Client: A histidine in a loop of my target is surrounded by side chains from my starting minibinder. The target is bacterial ribosomal RNA small subunit methyltransferase C, or possibly one domain of it.

Target sequence: MSHYYDAHPDAATDEKEITYAYQQHQLHLTTDAGVFSRDQVDFGSDLLVHTFLNAHPPGQIKTIVDVGCGYGPIGLMLAKVAPHDHVTMLDVNHRALGLAEKNAQRNQLSNVTIKESDGLSQIADETQQYVVTNPPIRAGKQVVHQIFVDAHRVLEANGELYVVIQKKQGMPSAKKKMETIFGNVESIKNSKGYHILKSVKS

Starting binder: MIRIYFNPAGRLVIEIDFRLRVGGITYRVVIRITIRISEDGTTITFIIKIWIIAPDDRVRFFNFVIEIDLRRLLRR

Predicted structure:
Amino acid sequence: MSHYYDAHPDAATDEKEITYAYQQHQLHLTTDAGVFSRDQVDFGSDLLVHTFLNAHPPGQIKTIVDVGCGYGPIGLMLAKVAPHDHVTMLDVNHRALGLAEKNAQRNQLSNVTIKESDGLSQIADETQQYVVTNPPIRAGKQVVHQIFVDAHRVLEANGELYVVIQKKQGMPSAKKKMETIFGNVESIKNSKGYHILKSVKS
Amino acid sequence: MIRIYFNPAGRLVIEIDFRLRVGGITYRVVIRITIRISEDGTTITFIIKIWIIAPDDRVRFFNFVIEIDLRRLLRR
């Protein structure tokens, strides 16, 4: 039995295509109404990408985990710029993971693992050099702070955690929590109320 | 090329980086092994990462964590 309204364009999909650029690198990304920043990658995610890549440009092969990857702007750009690195991209949201997988495939990125995980629960101890996150602020402070605790667990010695967070969305408490867990924290970038916080595991 | 060193936590790290020709295609293979011995000396953990890199920069990556209880090897 056919149905006459299935061909209606505005009833079918809420997906949007955007381009995300870093230096000479471009990603073509699919987003939808269920993700924020439909017209471009959000400022915080872009700031985190720039800050991380300035500190750790392509070179020595490394492992990176993107916690709360969404449709993939952070993790996929890190993988694009450094194709020999391995980027593990984690989220709990199946819709987001589907978009991230689609985006990895359409940009021909083979150096990513996209996986459902409650925070870092699926990552083994001391296996990762870097953890990056634009954390899920709306999930609450306890969930965000658990990501920091677990980041310390999964990082190897001298591994680093990078967090992007707005001052008005709990940056001071995040900074204090990271200091407690790692014994150090630094705000290494501050732009438009967004902070990039960094901690190093000794 | 083989690099062997201790990281800041005292873990032994072995990195092997070589070329492997298969079916007329030359791959770069990078293997990084981190070896942790438990504080009481009874458990060895191997963290093994493998990158297989094609000439067009496509990569296959594997990560294995192997934990061995040495006391069980000394028992019958």
């Amino acid at each position: 039995m056919s149905h006459y309204y299935d061909a209606h364009p505005d009833a079918a999909t809420d997906e949007k295509e955007i381009t995300y650029a870093y230096q000479q690198h471009q990603l073509h990304l699919t987003t939808d109404a269920g993700v924020f920043s439909r017209d471009q990658v959000d400022f915080g995610s872009d700031l985190l990408v720039h800050t991380f890549l300035n500190a750790h440009p392509p070179g020595q092969i490394k492992t990176i985990v993107d916690v709360g990857c969404g449709y993939g702007p952070i993790g996929l750009m890190l993988a694009k710029v450094a194709p020999h690195d391995h980027v593990t991209m984690l989220d709990v949201n199946h819709r987001a993971l589907g978009l991230a997988e689609k985006n990895a495939q359409r940009n021909q990125l083979s150096n990513v693992t996209i996986k459902e995980s409650d925070g870092l629960s699926q990552i083994a101890d001391e296996t990762q050099q870097y953890v990056v996150t634009n954390p899920p602020i709306r999930a609450g402070k306890q969930v965000v702070h658990q990501i920091f605790v677990d980041a310390h667990r999964v990082l190897e010695a001298n591994g680093e955690l990078y967090v992007v967070i707005q001052k008005k969305q709990g940056m001071p408490s995040a900074k204090k929590k990271m200091e407690t867990i790692f014994g150090n924290v630094e705000s290494i970038k501050n732009s438009k109320g967004y902070h990039i916080l960094k901690s190093v595991k000794s | 090329m083989i690099r062997i060193y201790f990281n800041p936590a005292g873990r032994l790290v072995i990195e092997i980086d070589f070329r492997l020709r298969v079916g007329g295609i030359t791959y770069r293979v990078v293997i990084r092994i981190t070896i942790r011995i438990s504080e009481d000396g009874t458990t060895i953990t191997f963290i093994i990462k493998i990158w297989i890199i094609a000439p067009d920069d496509r990569v296959r990556f594997f990560n294995f964590v192997i934990e061995i209880d040495l006391r069980r090897l000394l028992r019958r």

How do they meet?

Consultant: That histidine is H84, met by binder residues W51, I53, D57 and V59. Nearby, the binder's V30, W51 and F61 cover a patch formed by target I61, T63 and H86, while binder R11 and R36 form salt bridges with target E126. Every structure and binding outcome here is computed, not measured. Each variant is compared with the reference, the best design so far.

Client: What does I47S do, in the binder's fourth strand?

Consultant: It makes binding far less likely, by the model. Binder I47 rests against target E126, whereas the serine variant cannot be placed reliably on the target. A small polar group may be a poor substitute for that nonpolar packing.

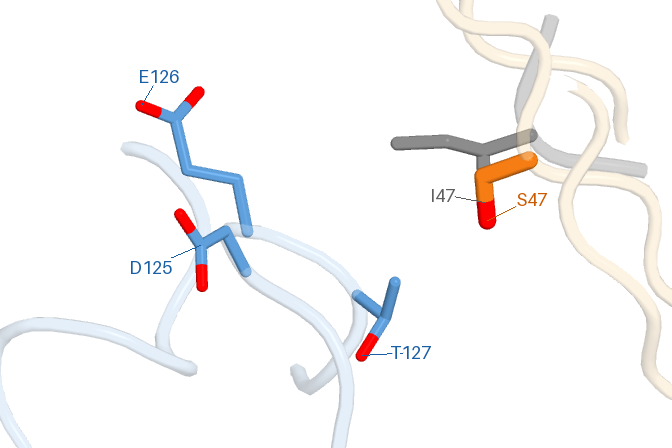
Binder edit I47S is shown near target D125, E126 and T127, with the old side chain gray, the new one orange and target residues blue. Only one of the repeated predictions is pictured each time, with dashes for its possible hydrogen bonds; a bond that most other predictions lack is treated as absent in the text.

Client: And D57G, in the fifth strand?

Consultant: This variant is far less likely to bind, by the model. Binder D57 touches target P83 and H84 and hydrogen-bonds to the histidine. Glycine removes the side chain and loosens the backbone, and either could explain why no dependable complex emerges.

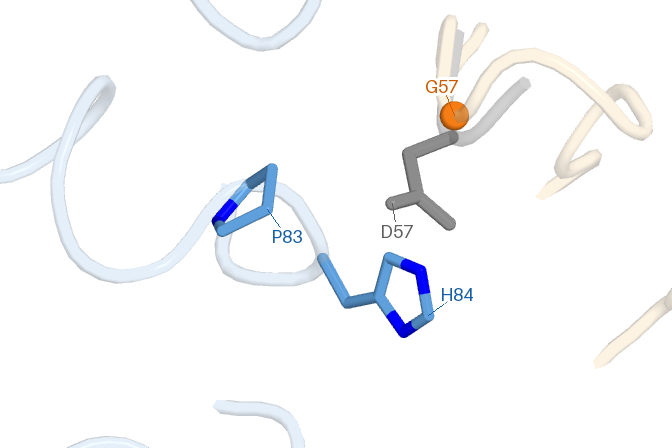
Binder edit D57G is shown beside target P83 and H84.

Client: What about I47M?

Consultant: The model rates it far less likely to bind. Its position on the target is uncertain, so I cannot say what replaces isoleucine's contact with target E126. Methionine is nonpolar but unbranched and flexible, which suggests that hydrophobicity alone is insufficient here.

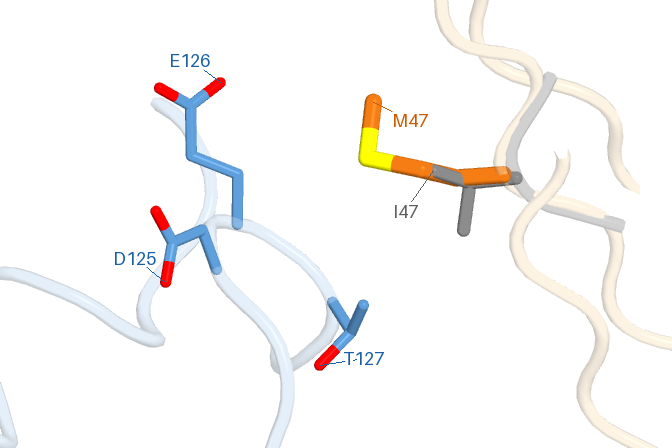
Binder edit I47M appears with target D125, E126 and T127.

Client: How does P8W fare, in a binder loop?

Consultant: Predicted binding becomes far less likely. The proline lies against target A157 and N158, but with tryptophan no clear binding arrangement appears. Added bulk or lost loop rigidity might be responsible.

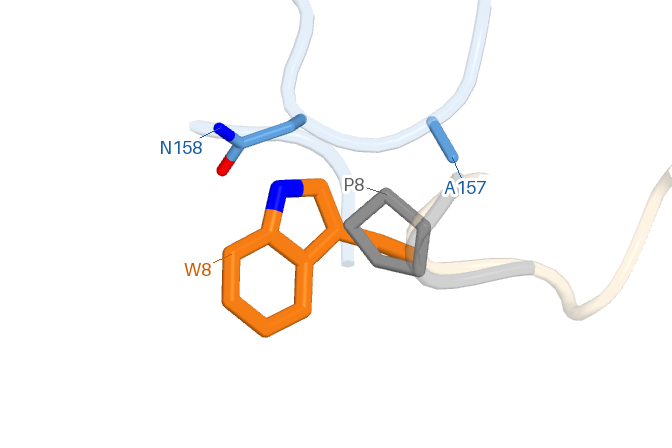
Binder edit P8W is drawn next to target A157 and N158.

Client: What happens with D57A?

Consultant: It too is far less likely to bind, by the model, and has no trustworthy placement. Alanine restrains the backbone more than glycine, so flexibility alone seems an incomplete explanation. Both lack the carboxylate that probably suits target H84.

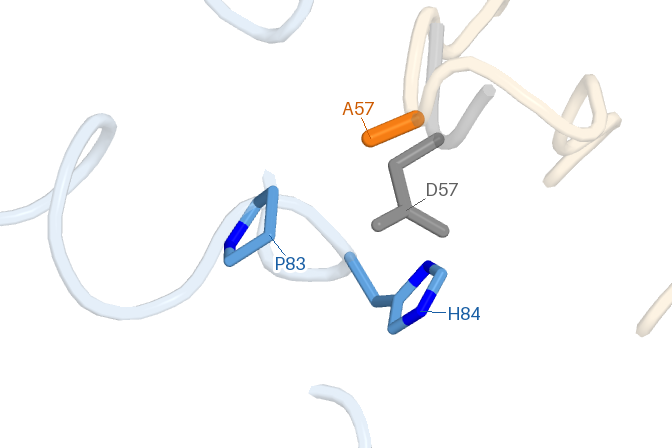
Binder edit D57A appears beside target P83 and H84.

Client: And I47V/R58V/F61I together?

Consultant: By the model, this combination is far less likely to bind. In the reference, binder I47 meets target E126, R58 grazes target S110, and F61 covers target T63 and H86. All three side chains shrink, and a charge and an aromatic ring disappear. The resulting complex is too uncertain to interpret, and no single edit can be blamed.

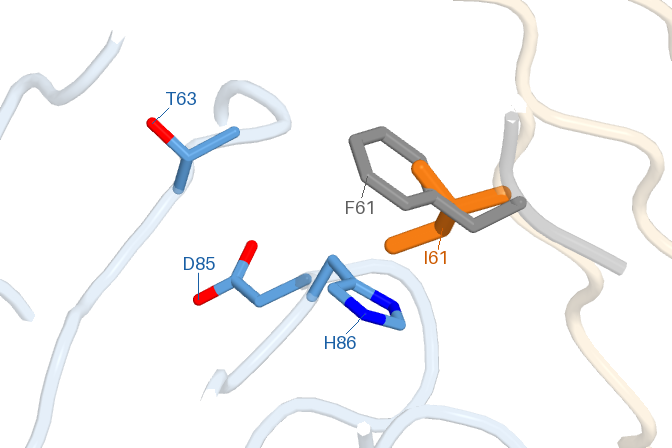
Binder edit F61I is shown near target T63, D85 and H86, with the variant overlaid on the earlier design's pose.

Client: What does V59T do, in the fifth strand?

Consultant: It is more likely to bind, by the model, and becomes the reference. Like valine, threonine leans on target H84 and makes a backbone hydrogen bond to target S110, so the contacts don't explain the gain. Possibly a hydroxyl on the same branched shape suits these polar surroundings.

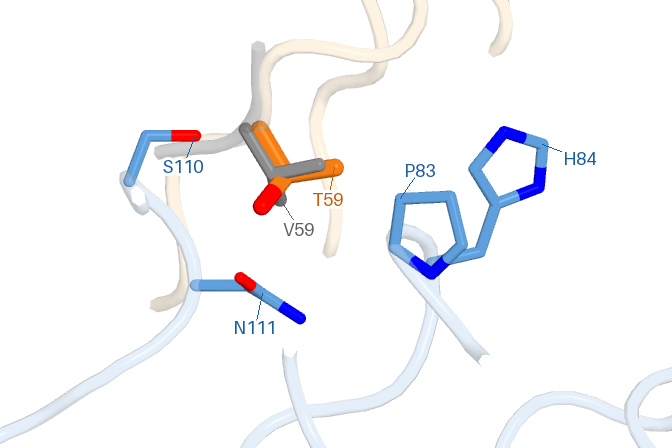
Binder edit V59T is shown among target P83, H84, S110 and N111.

Client: With T59 carried forward, what about I47L?

Consultant: Binding is less likely, by the model, so the reference stands. Isoleucine now reaches target E126 and T127, while leucine keeps only E126. Moving the branch point may spoil the fit, and a new hydrogen bond from binder T59 to the backbone of target P83 apparently does not compensate.

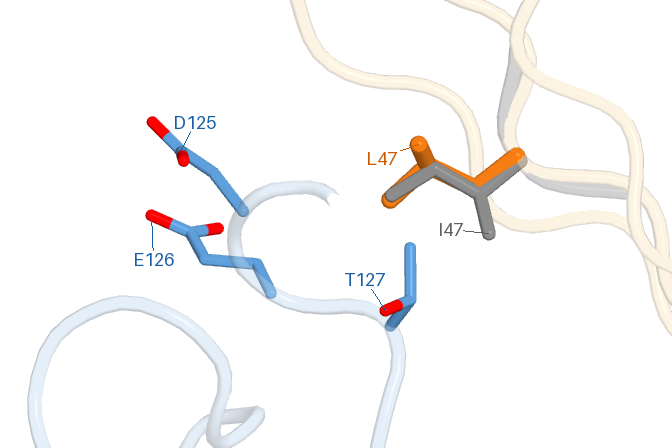
Binder edit I47L is drawn with target D125, E126 and T127.

Client: How about N7D/D57N/F61W?

Consultant: The model finds it far less likely to bind, with no convincing placement. Binder N7, in the first strand, only brushes target A157 before gaining a negative charge. D57N removes the charge beside target H84, and F61W enlarges the ring that covers target T63 and H86. The result fits a preference for aspartate at 57, but does not isolate it.

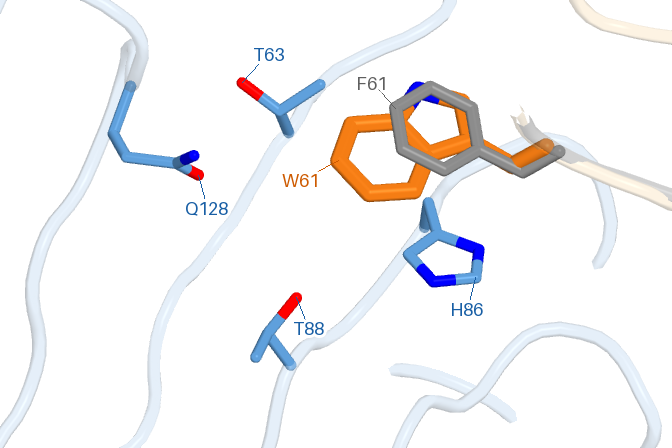
Binder edit F61W appears near target T63, H86, T88 and Q128.

Client: What comes of R32F/T45R/I47L, across the third and fourth strands?

Consultant: This variant is more likely to bind, by the model, and all three edits enter the reference. Binder T45 has no lasting target contact, but arginine reaches far enough to hydrogen-bond to the backbone of target D125 and E126. Binder L47 now sits against target T127 and E156. F32 gives up arginine's hydrogen bonds to target Q129 and the I61 backbone, and finds no stable partner.

Elsewhere, binder K49 gains a hydrogen bond to target T63 and R58 settles against target S110, while the binder's R11 loses its salt bridge and P8 its packing with target N158. Since I47L alone is unfavorable, its companions either outweigh it or change its fit.

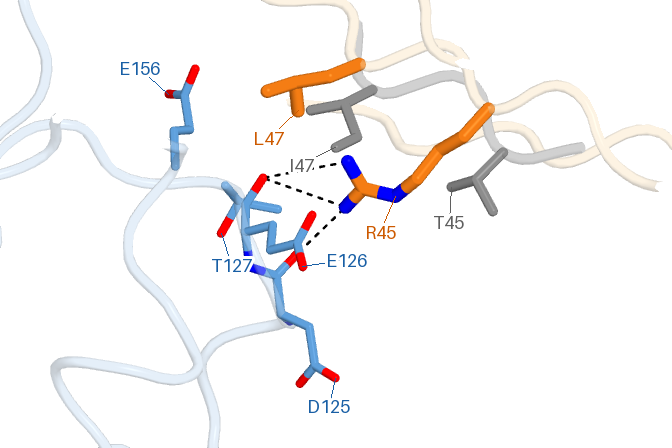
Binder edits I47L and T45R are shown with target D125, E126, T127 and E156.

Client: What does R45K do?

Consultant: It leaves the design far less likely to bind, by the model. Lysine keeps the charge but loses the bonds to the target's D125 and E126 backbone. Binder L47 slips back to target E126 and K49 loses its bond to target T63, although binder P8 and R11 recover their earlier contacts. I infer that arginine's broad guanidinium group, able to donate several hydrogen bonds, holds this arrangement together.

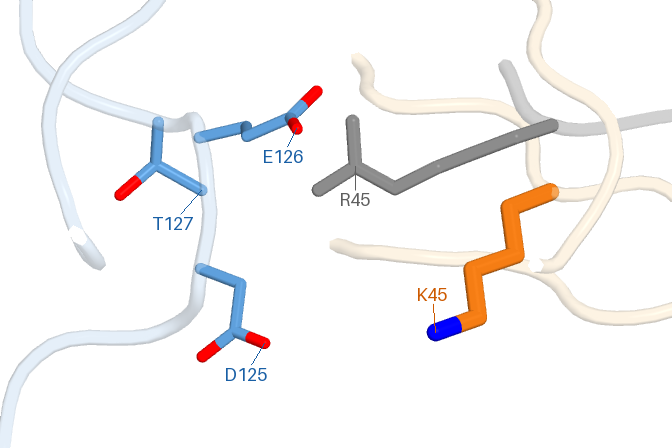
Binder edit R45K is drawn beside target D125, E126 and T127.

Client: And N63L, in the binder's fifth strand?

Consultant: By the model, binding becomes more likely, so L63 is carried forward. Asparagine only skims target T127 and Q128, whereas leucine nestles against T127. Its nonpolar side chain plausibly suits the threonine's methyl group.

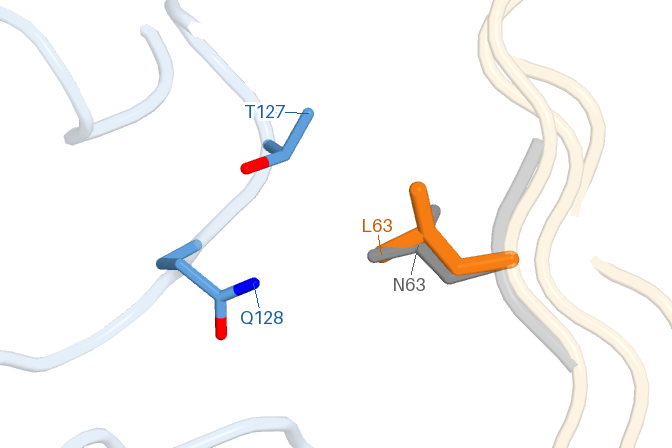
Binder edit N63L appears next to target T127 and Q128.

Client: How does L47F compare?

Consultant: It is far less likely to bind than the reference, by the model. Phenylalanine keeps target T127 but trades E156 for E126. Binder R45 loses its bonds to the target backbone, and K49 its bond to target T63. The larger ring seems to disturb the surrounding polar contacts.

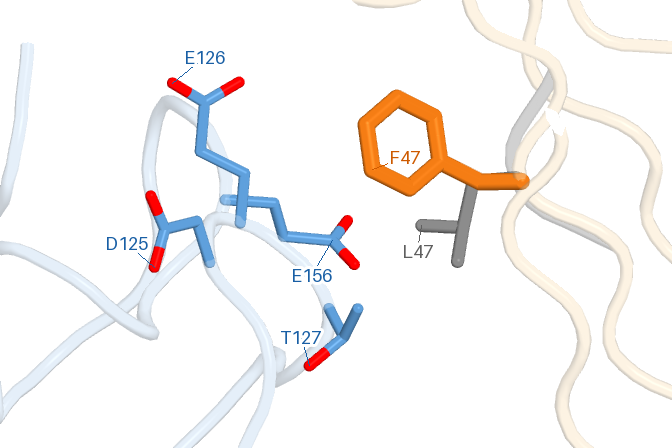
Binder edit L47F is shown among target D125, E126, T127 and E156.

Client: What about P8W/L47I/T59S?

Consultant: The model judges it less likely to bind, so none of these edits is kept. Binder W8 presses on target N158, which proline now scarcely reaches, and I47 exchanges target E156 for E126. Binder S59 keeps its backbone bond to target S110 and adds a bond to the P83 backbone, but no longer packs against H84.

Binder R11 regains its salt bridge, and R45 and K49 add packing. However, R45 loses its bond to target E126 and R58 leaves target S110. The losses may outweigh the gains, but the edits' effects cannot be separated.

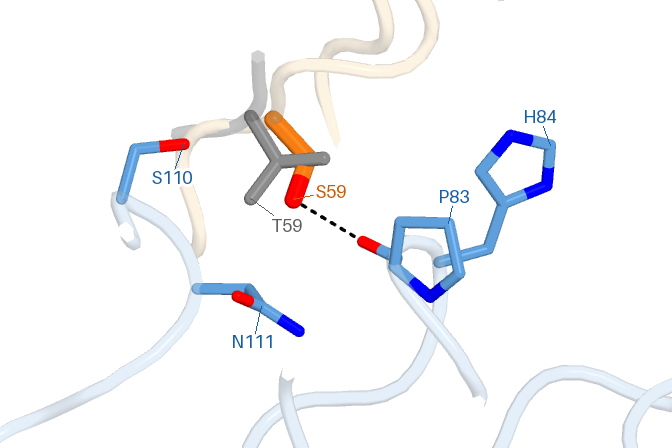
Binder edit T59S is drawn with target P83, H84, S110 and N111.

Client: And I53V/R58Q/F61L?

Consultant: Binding is far less likely, by the model. Binder V53 and Q58 still touch target H84 and S110 respectively, but L61 covers only target H86, leaving T63. Binder D57 also stops packing against target H84, while T59 gains a bond to the target's P83 backbone. Smaller side chains may cover this patch too thinly, though no edit is isolated.

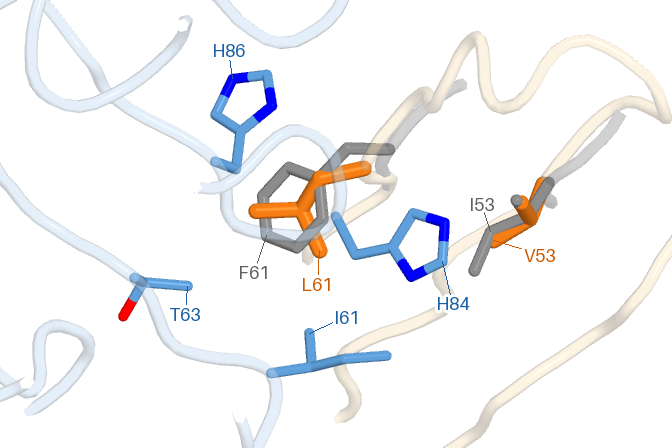
Binder edits F61L and I53V appear with target I61, T63, H84 and H86.

Client: Which design is best overall?

Consultant: The one carrying R32F/T45R/I47L/V59T/N63L. By the model, it is far more likely to bind than the start, and its interface is predicted with confidence.

Final binder: MIRIYFNPAGRLVIEIDFRLRVGGITYRVVIFITIRISEDGTTIRFLIKIWIIAPDDRTRFFLFVIEIDLRRLLRR

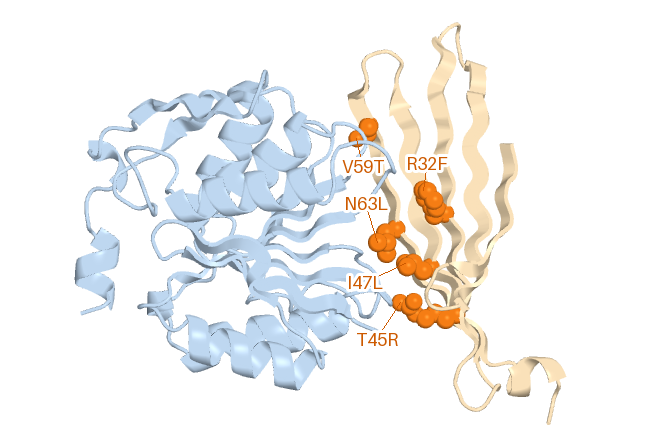
The whole final complex shows the target in pale blue and the binder in pale orange, with side chains that differ from the start as orange spheres.

Client: So what does this target want from a binder?

Consultant: Around target H84, the predictions favor aspartate at binder position 57 and threonine at 59, alongside I53 and W51. Binder V30, W51 and F61 provide nonpolar cover for target I61, T63 and H86, and R58 rests on target S110. Support for I53, R58 and F61 comes only from combined edits, while V30 and W51 are never varied.

At target D125 to T127, they favor a binder arginine at 45 to bond with the backbone, leucine at 63 for packing, and a medium-sized branched side chain at 47: isoleucine in the earlier setting, leucine in the final one. The unvaried binder residues R36 and K49 supply salt bridges to target E126 and E156 respectively.

The predictions argue against lysine at binder position 45, glycine or alanine at 57, and serine, methionine or phenylalanine at 47. Matching charge or hydrophobicity appears insufficient unless a side chain's shape also preserves its neighbors' hydrogen bonds.